The target is a DUF1236 domain-containing protein from Phyllobacteriaceae, possibly just one of its domains.

Target sequence: MRLGEEQRTEVRNIFREVHVEPERDINFSVDVGAHVPREVHLHRLPARIVEIVPDYRDDQYFVLPDGRIVIVDAGSLEVVAIIG

Starting antibody Fv, numbered sequentially along each chain: VH: EVKLVESGPELKKPGETVKISCKASGFNFAKSAMNWVKQAPGKGLKWMGWIHVGIREPTYADDFKGRFAFSLETSASTAYLQINNLKNEDTATYFCARGPRRGDYRSYWGQGTTLTVSS VL: DIVMTQAPATLSVTPGDRVSLSCRASQSVQKLVYWYQQKSHESPRLLLKYASELLSGIPSRFSGSGSGSDFTLTINSVEPEDVGMYYCQNANELPLTFGGGTKLEIK

Predicted starting complex, target first:
Amino acid sequence: MRLGEEQRTEVRNIFREVHVEPERDINFSVDVGAHVPREVHLHRLPARIVEIVPDYRDDQYFVLPDGRIVIVDAGSLEVVAIIG
Amino acid sequence: EVKLVESGPELKKPGETVKISCKASGFNFAKSAMNWVKQAPGKGLKWMGWIHVGIREPTYADDFKGRFAFSLETSASTAYLQINNLKNEDTATYFCARGPRRGDYRSYWGQGTTLTVSS
Amino acid sequence: DIVMTQAPATLSVTPGDRVSLSCRASQSVQKLVYWYQQKSHESPRLLLKYASELLSGIPSRFSGSGSGSDFTLTINSVEPEDVGMYYCQNANELPLTFGGGTKLEIK
Repeated sequence: MRLGEEQRTEVRNIFREVHVEPERDINFSVDVGAHVPREVHLHRLPARIVEIVPDYRDDQYFVLPDGRIVIVDAGSLEVVAIIG
Repeated sequence: EVKLVESGPELKKPGETVKISCKASGFNFAKSAMNWVKQAPGKGLKWMGWIHVGIREPTYADDFKGRFAFSLETSASTAYLQINNLKNEDTATYFCARGPRRGDYRSYWGQGTTLTVSS
Repeated sequence: DIVMTQAPATLSVTPGDRVSLSCRASQSVQKLVYWYQQKSHESPRLLLKYASELLSGIPSRFSGSGSGSDFTLTINSVEPEDVGMYYCQNANELPLTFGGGTKLEIK
């Protein structure tokens, strides 16, 4: 899954304006393709993100303590992308 | 120069079909989502939905599921709004719009297409 | 659906006044709110994105504030050319609902 330079920049700008609590107790590897435990609280992506990146329309996200955004396929609980 | 140019005014009778066009220029049409917005006379703006050009996938607000169809002619950089089985309540101005993005600080709205549906 | 409630419905002012237009969301939309101006017989013009980011070419007398569910558009010193309708729009959750609008007019 690839984001163009314009898309990536606007996605970062939007996430600066969104405030969700980071997950504090990460005890699994966070890499693309990794499994996300059911205990992680996932959040619905803002509609503006889906407008820019329609491939994420069925995905959710959480925030790492260092501020990175982790995009997760809500059905498979696999990491799709890491933004940050 | 970014422009969205809509087709001209339409006068229709109930039960007919209309197809409104929105021709885009000056930006990457293939990487855009095109929004449609309804404004009934004397009323506010109502979001109808969008269509993402690259994957050709429409999303409709609930009130616009059914008689309304978004489509594209990518080779002509044109988005279409079709309304079937027209009703008097469809009388409105219809705008196409592209959302703002980095490096382009202006919202891009068409000039609006006025549709009048009357017996 | 998120309901965007604008107040007041009509705002009558004298040029030079500092005015504030309210927009409240029925649930949090973070800062993902657009503000538009629509003059008579024209298409809408985007003034602010993400609650407070002023678009290029928009006069600096316009500003925005708020986060979560309460948002304000401020015009520091109203000019006669500012007459028109002002709409807020939710950009956080589908459907991308608009507020009912505030009409700004000169006394």

All structures and binding effects here are computed predictions, not measurements.

The first step pairs heavy-chain p.Ala33Ser and p.Asn35Glu. Ala33 grazes target Glu51, and Asn35 hydrogen-bonds to it. The pair is expected to hurt, and no reliable binding pose emerges. Placing one carboxylate beside another is a plausible cause, though the serine could contribute.

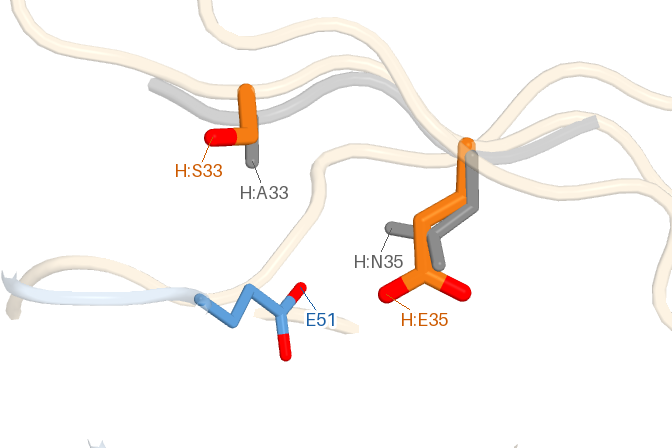
Heavy-chain p.Ala33Ser and p.Asn35Glu overlaid on the earlier pose near Glu51, with old side chains gray, new ones orange and target residues blue. The close-ups each come from a single predicted structure, whose polar contacts are dashed; the text goes by what most predictions agree on, which may be fewer bonds.

Heavy-chain p.His52Asn replaces a CDR-H2 ring that rests on target Pro54. This is predicted to weaken binding, and the pose becomes uncertain. The smaller amide probably cannot cover the proline as the ring does.

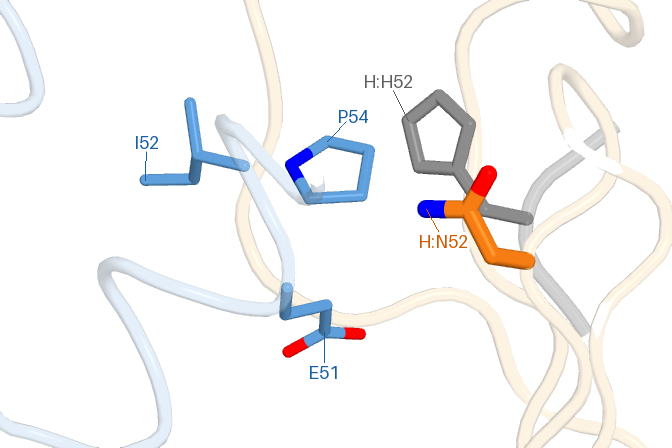
Heavy-chain p.His52Asn beside target Glu51, Ile52 and Pro54.

Heavy-chain p.His52Phe changes the same Pro54 contact, this time with light-chain p.Gln30Ile. Gln30 lies against target Val18 and hydrogen-bonds to the backbone of His19. Together they are predicted to destabilize the complex, leaving no dependable pose. Both swaps remove hydrogen-bonding groups, and either loss could matter.

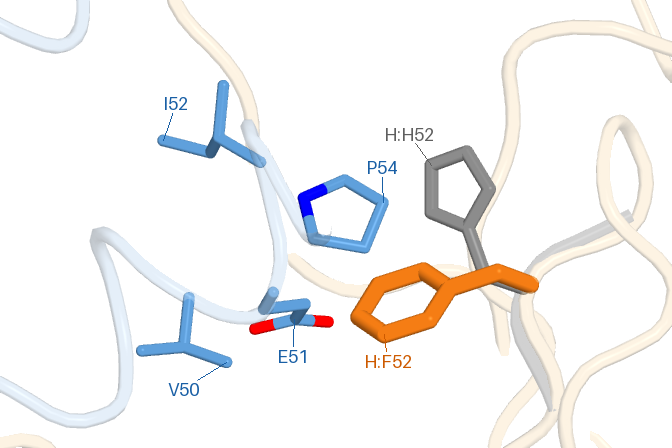
Heavy-chain p.His52Phe overlaid on the earlier pose, with target Val50, Glu51, Ile52 and Pro54.

Light-chain p.Tyr50Lys acts on a CDR-L2 residue that hydrogen-bonds to target Glu10 and Arg48 and packs against Glu10, Ile14 and Glu17. The swap is expected to hurt. The antibody cannot be placed with confidence, perhaps because lysine brings a positive charge close to Arg48.

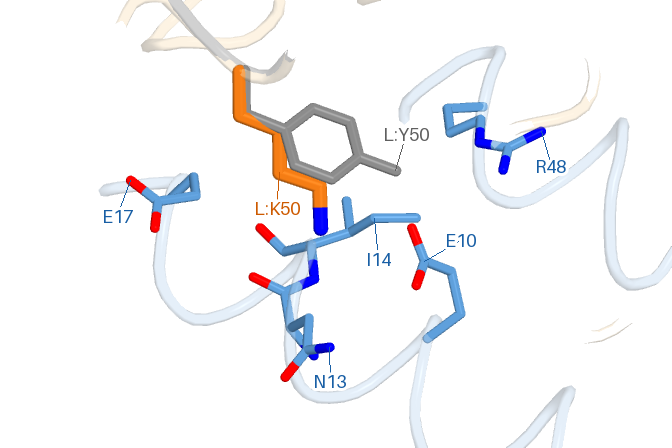
Light-chain p.Tyr50Lys overlaid on the earlier pose among target Glu10, Asn13, Ile14, Glu17 and Arg48.

In CDR-L3, light-chain p.Asn92Arg changes a residue whose backbone hydrogen-bonds to that of target Ala47. Binding is predicted to weaken, with no trustworthy pose. Arginine could in principle keep the backbone bond, so its bulk or its charge near target Arg44 is the likelier problem.

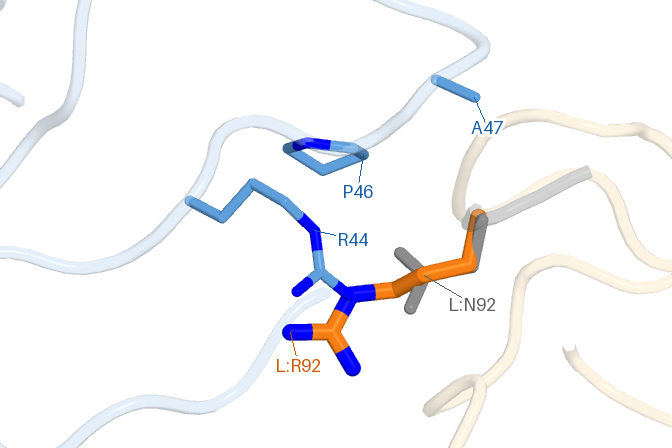
Light-chain p.Asn92Arg overlaid on the earlier pose near target Arg44, Pro46 and Ala47.

Light-chain p.Lys31Arg and p.Val33Leu both fall in CDR-L1. Lys31 packs and forms a salt bridge with target Glu17, while Val33 has no lasting target contact. The pair is predicted to strengthen binding and becomes the best design so far. Arg31 keeps both interactions and adds a backbone-to-backbone hydrogen bond with Glu17, which light-chain Leu32 now touches too. Leu33 stays off the target, but may help shape the loop for this closer fit.

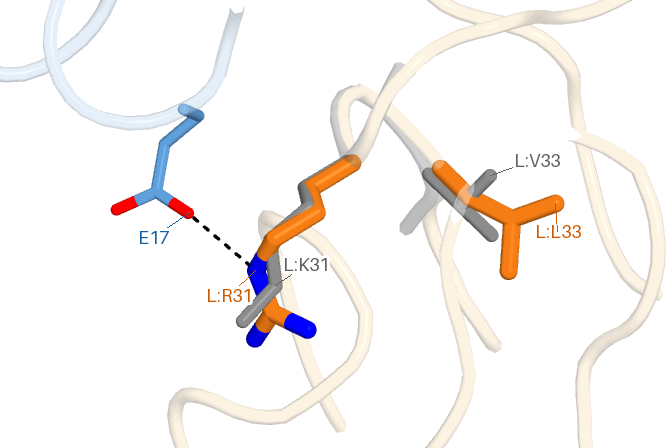
Light-chain p.Lys31Arg and p.Val33Leu, with target Glu17.

The next step combines light-chain p.Leu32Val and p.Glu93Trp. Leu32 sits among target Ile14, Glu17, Val18 and Pro46, and Glu93 forms a salt bridge with Arg44. This is predicted to destabilize the complex. The pose shifts, with Val32 against Arg48 and Trp93 along Arg44, Leu45 and Pro46. Heavy-chain Trp50 and light-chain Leu94 reach target Val50, but heavy-chain His52 and Pro100 lose hydrogen bonds to Val50 and Arg48, respectively. The new packing apparently cannot repay the lost polar contacts and Leu32's hydrophobic fit.

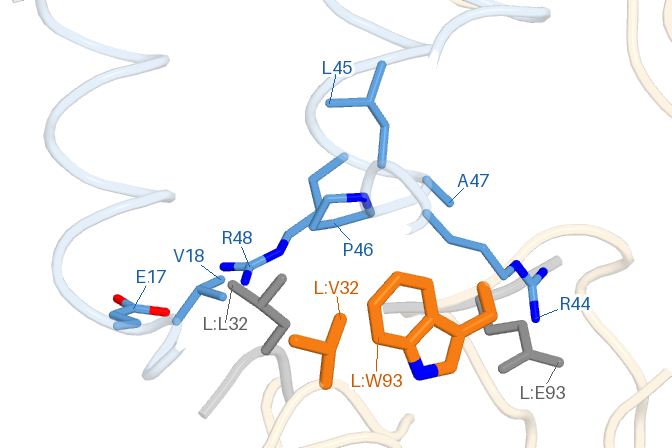
Light-chain p.Leu32Val and p.Glu93Trp, with target Glu17, Val18 and Arg44 through Arg48.

Light-chain p.Arg31Lys reverses an earlier swap at the Glu17 contact, alongside p.Ala91Ile in the same chain. Ala91 makes a backbone-to-backbone hydrogen bond with target Arg48. The combination is expected to hurt. Ile91 keeps that bond, but Lys31 only packs on Glu17, without the salt bridge or backbone bond, and Leu32 loses touch with Glu17. That suggests arginine suits position 31 better, although the branched isoleucine may share the blame.

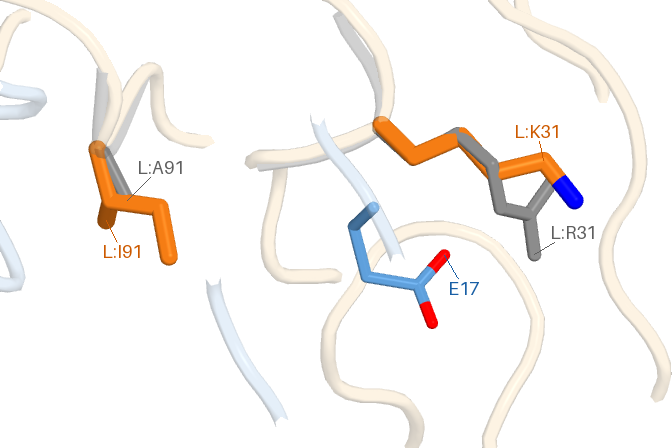
Light-chain p.Arg31Lys and p.Ala91Ile, with target Glu17.

Heavy-chain p.His52Met comes with light-chain p.Leu32Phe. In the best design so far, His52 hydrogen-bonds to the backbone at target Val50 and Glu51 and packs on Glu51 and Pro54, while Leu32 fills its spot by Ile14, Glu17, Val18 and Pro46. Binding is predicted to weaken sharply, and no clear pose remains. Methionine cannot reproduce the histidine's hydrogen bonds, and phenylalanine may be too large for the leucine's space.

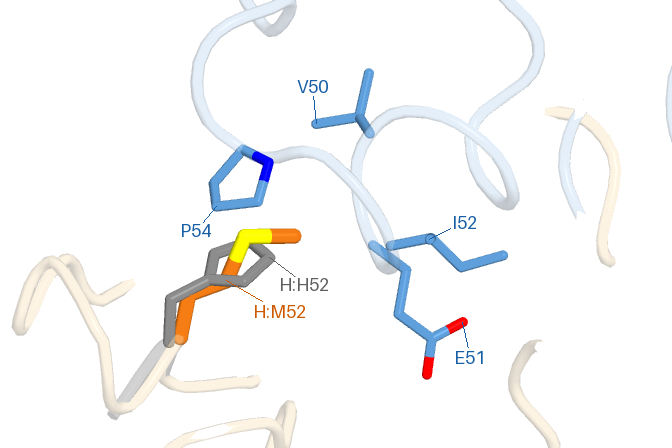
Heavy-chain p.His52Met overlaid on the earlier pose beside target Val50, Glu51, Ile52 and Pro54.

Heavy-chain p.Gly99Thr alters a CDR-H3 residue that just brushes target Glu51, while light-chain p.Gln30Leu replaces the contact with Val18 and His19. The pair is expected to hurt badly, and the model finds no convincing placement. Leucine, like isoleucine, lacks the amide to bond with the His19 backbone. Threonine's branching might also strain CDR-H3.

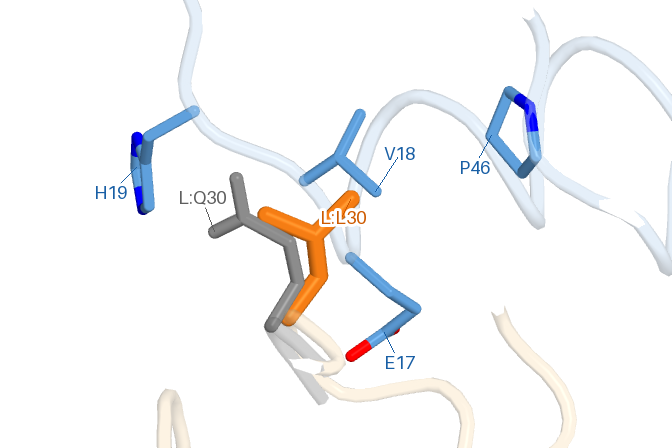
Light-chain p.Gln30Leu overlaid on the earlier pose near target Glu17, Val18, His19 and Pro46.

Heavy-chain p.Arg102Leu is tried with light-chain p.Ala91Leu. Arg102 lies on target Glu6 and Glu10 without a salt bridge, and Ala91 holds the backbone bond to Arg48. These swaps are predicted to stabilize the complex, and both carry forward. Leu102 packs on Glu6, Thr9 and Glu10 and gains a backbone hydrogen bond with Glu10. Leu91 keeps its bond, and heavy-chain Trp50 reaches target Val50. Light-chain Lys49 and Tyr50 lose their polar links to Glu10, so a closer CDR-H3 fit along this helix may outweigh them, though neither swap is tested alone.

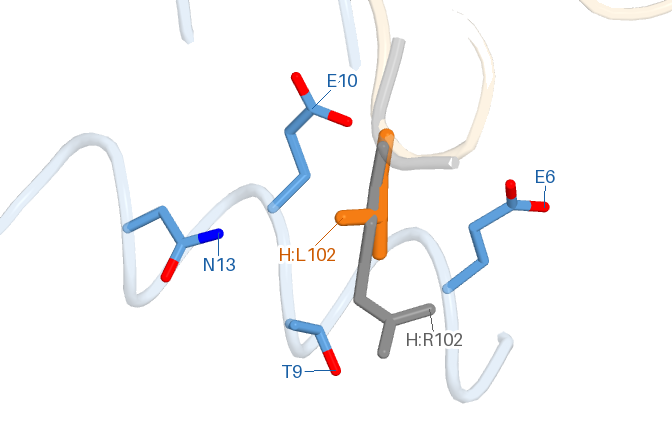
Heavy-chain p.Arg102Leu against target Glu6, Thr9, Glu10 and Asn13.

Light-chain p.Leu91Gly removes the side chain from the residue that bonds to the Arg48 backbone. This is predicted to destabilize the complex severely, and the pose is no longer well defined. The backbone contact alone does not explain it. Glycine may loosen CDR-L3 or leave a cavity.

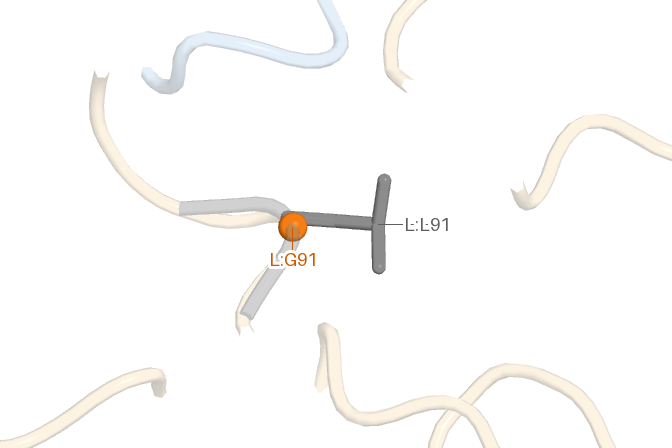
Light-chain p.Leu91Gly overlaid on the earlier pose, with no target residue near enough to be drawn.

Light-chain p.Tyr50Ala trims a tyrosine that by now only packs on target Glu17 and hydrogen-bonds to Arg48. The swap is expected to help and joins the best design so far. Ala50 still touches Glu17, and although the hydrogen bond goes, light-chain Leu91 now packs on Arg48. Removing the ring may give Arg48 room to settle against the leucine. Unlike the earlier lysine, tried in a different background, alanine brings neither length nor charge.

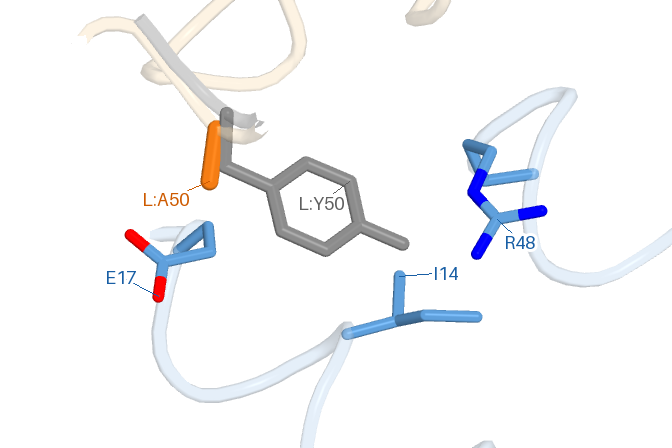
Light-chain p.Tyr50Ala near target Ile14, Glu17 and Arg48.

Heavy-chain p.Ile55Thr and p.Gly99Lys change a residue resting on target Pro54 and one skimming Glu51. Together they are predicted to strengthen binding, and both are kept. Thr55 stays on Pro54, while Lys99 packs on Arg48 and Glu51 and forms a salt bridge with Glu51. Heavy-chain Ala33 gains packing and Asn35 a hydrogen bond with that glutamate, though light-chain Tyr34 loses its bond to Arg48. Charge pairing, which threonine at 99 could not offer, is a likely reason, but the two swaps are not separated.

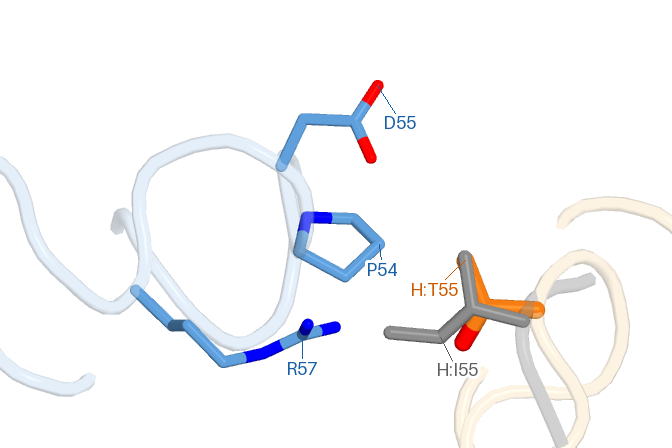
Heavy-chain p.Ile55Thr beside target Pro54, Asp55 and Arg57.

Heavy-chain p.Thr55Asn and p.Leu102Asn revisit the Pro54 contact and the one along target Glu6, Thr9 and Glu10. The predicted effect is weaker binding. Asn55 hardly reaches Pro54. Asn102 hydrogen-bonds to Glu6 and keeps the backbone bond with Glu10 but leaves Thr9, and heavy-chain Arg101 comes off target Ile52. The added hydrogen bond seems a poor trade for this packing.

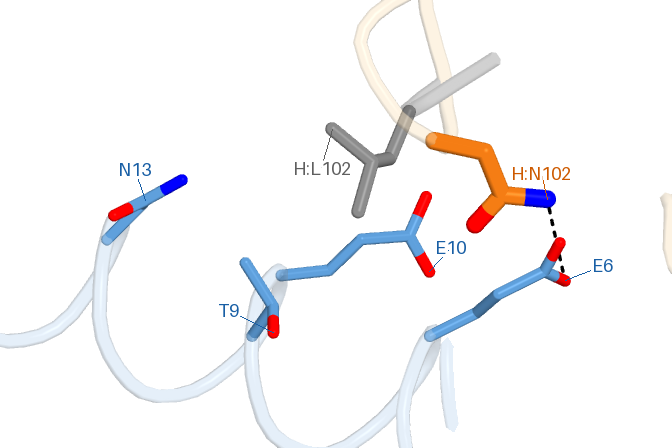
Heavy-chain p.Leu102Asn against target Glu6, Thr9, Glu10 and Asn13.

Light-chain p.Arg31Phe replaces the residue that holds target Glu17 through packing, a salt bridge and a backbone bond. It is expected to hurt a great deal, and no credible pose is found. A bulky, uncharged ring probably leaves the glutamate without its partner.

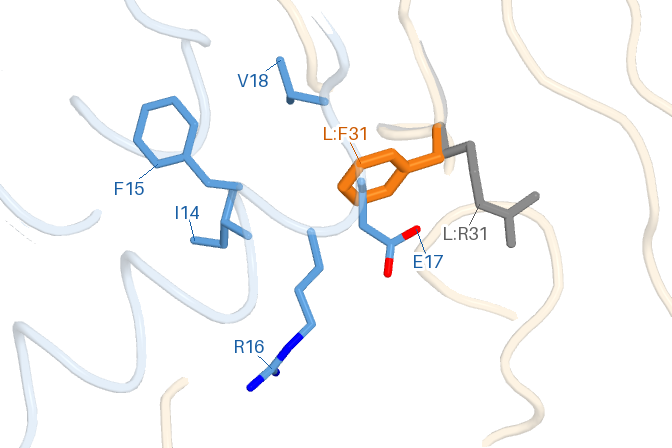
Light-chain p.Arg31Phe overlaid on the earlier pose beside target Ile14 through Val18.

Heavy-chain p.Ala33Trp is paired with p.Arg101Tyr in the same chain. Ala33 packs on target Glu51. Arg101 packs on Glu10 and Ile52 and forms a salt bridge with Glu10, despite lying near the like-charged Arg48. The pair is predicted to weaken binding greatly, leaving the pose unresolved. Tryptophan may crowd Glu51, and tyrosine gives up the salt bridge, so either could be responsible.

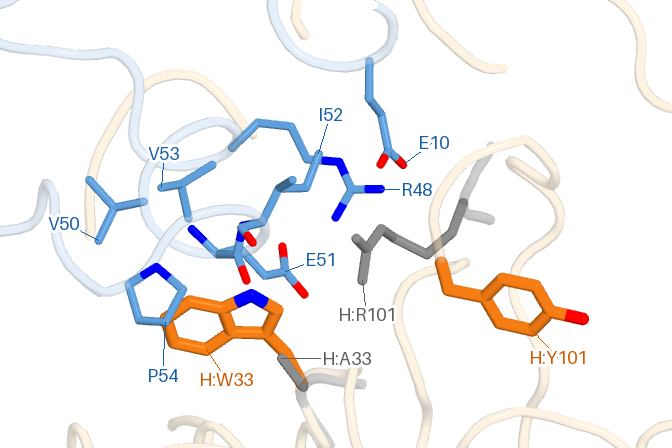
Heavy-chain p.Ala33Trp and p.Arg101Tyr overlaid on the earlier pose, with target Glu10, Arg48 and Val50 through Pro54.

The best design overall carries heavy-chain p.Ile55Thr, p.Gly99Lys and p.Arg102Leu, plus light-chain p.Lys31Arg, p.Val33Leu, p.Tyr50Ala and p.Ala91Leu. It is predicted to bind far more strongly than the starting design, with a confidently modelled interface.

Final sequence: VH: EVKLVESGPELKKPGETVKISCKASGFNFAKSAMNWVKQAPGKGLKWMGWIHVGTREPTYADDFKGRFAFSLETSASTAYLQINNLKNEDTATYFCARKPRLGDYRSYWGQGTTLTVSS VL: DIVMTQAPATLSVTPGDRVSLSCRASQSVQRLLYWYQQKSHESPRLLLKAASELLSGIPSRFSGSGSGSDFTLTINSVEPEDVGMYYCQNLNELPLTFGGGTKLEIK

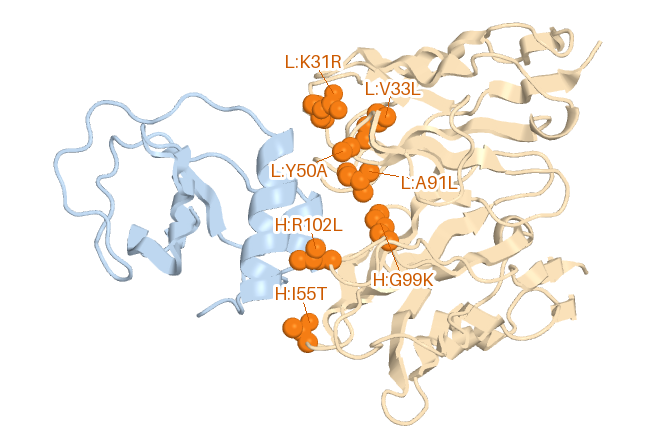
The whole final complex, with the target pale blue, the binder pale orange and side chains that differ from the start as orange spheres.

For this target, the predictions favor a matching charge at each key site: heavy-chain Lys99 for Glu51, heavy-chain Arg101 for Glu10, light-chain Arg31 for Glu17 and light-chain Glu93 for Arg44. Around Glu51, they also favor a small heavy-chain residue 33 and a neutral hydrogen-bond donor at 35.

The preferred packing comes from heavy-chain His52 and Thr55 on Pro54, heavy-chain Leu102 along the Glu6 to Glu10 helix, and light-chain Leu32 in the Ile14, Val18 and Pro46 patch. Light-chain Gln30 bonds to the His19 backbone, while light-chain Leu91 and Asn92 and heavy-chain Pro100 hold Ala47 and Arg48 through backbone bonds. With Leu91 present, a small residue is favored at light-chain 50.

The predictions argue against replacing heavy-chain His52, and against light-chain glycine at 91, phenylalanine at 31, lysine at 50 or arginine at 92. On the weaker evidence of paired swaps, they also disfavor an acid or a large ring beside Glu51, a hydrophobic light-chain residue 30, and resizing light-chain Leu32.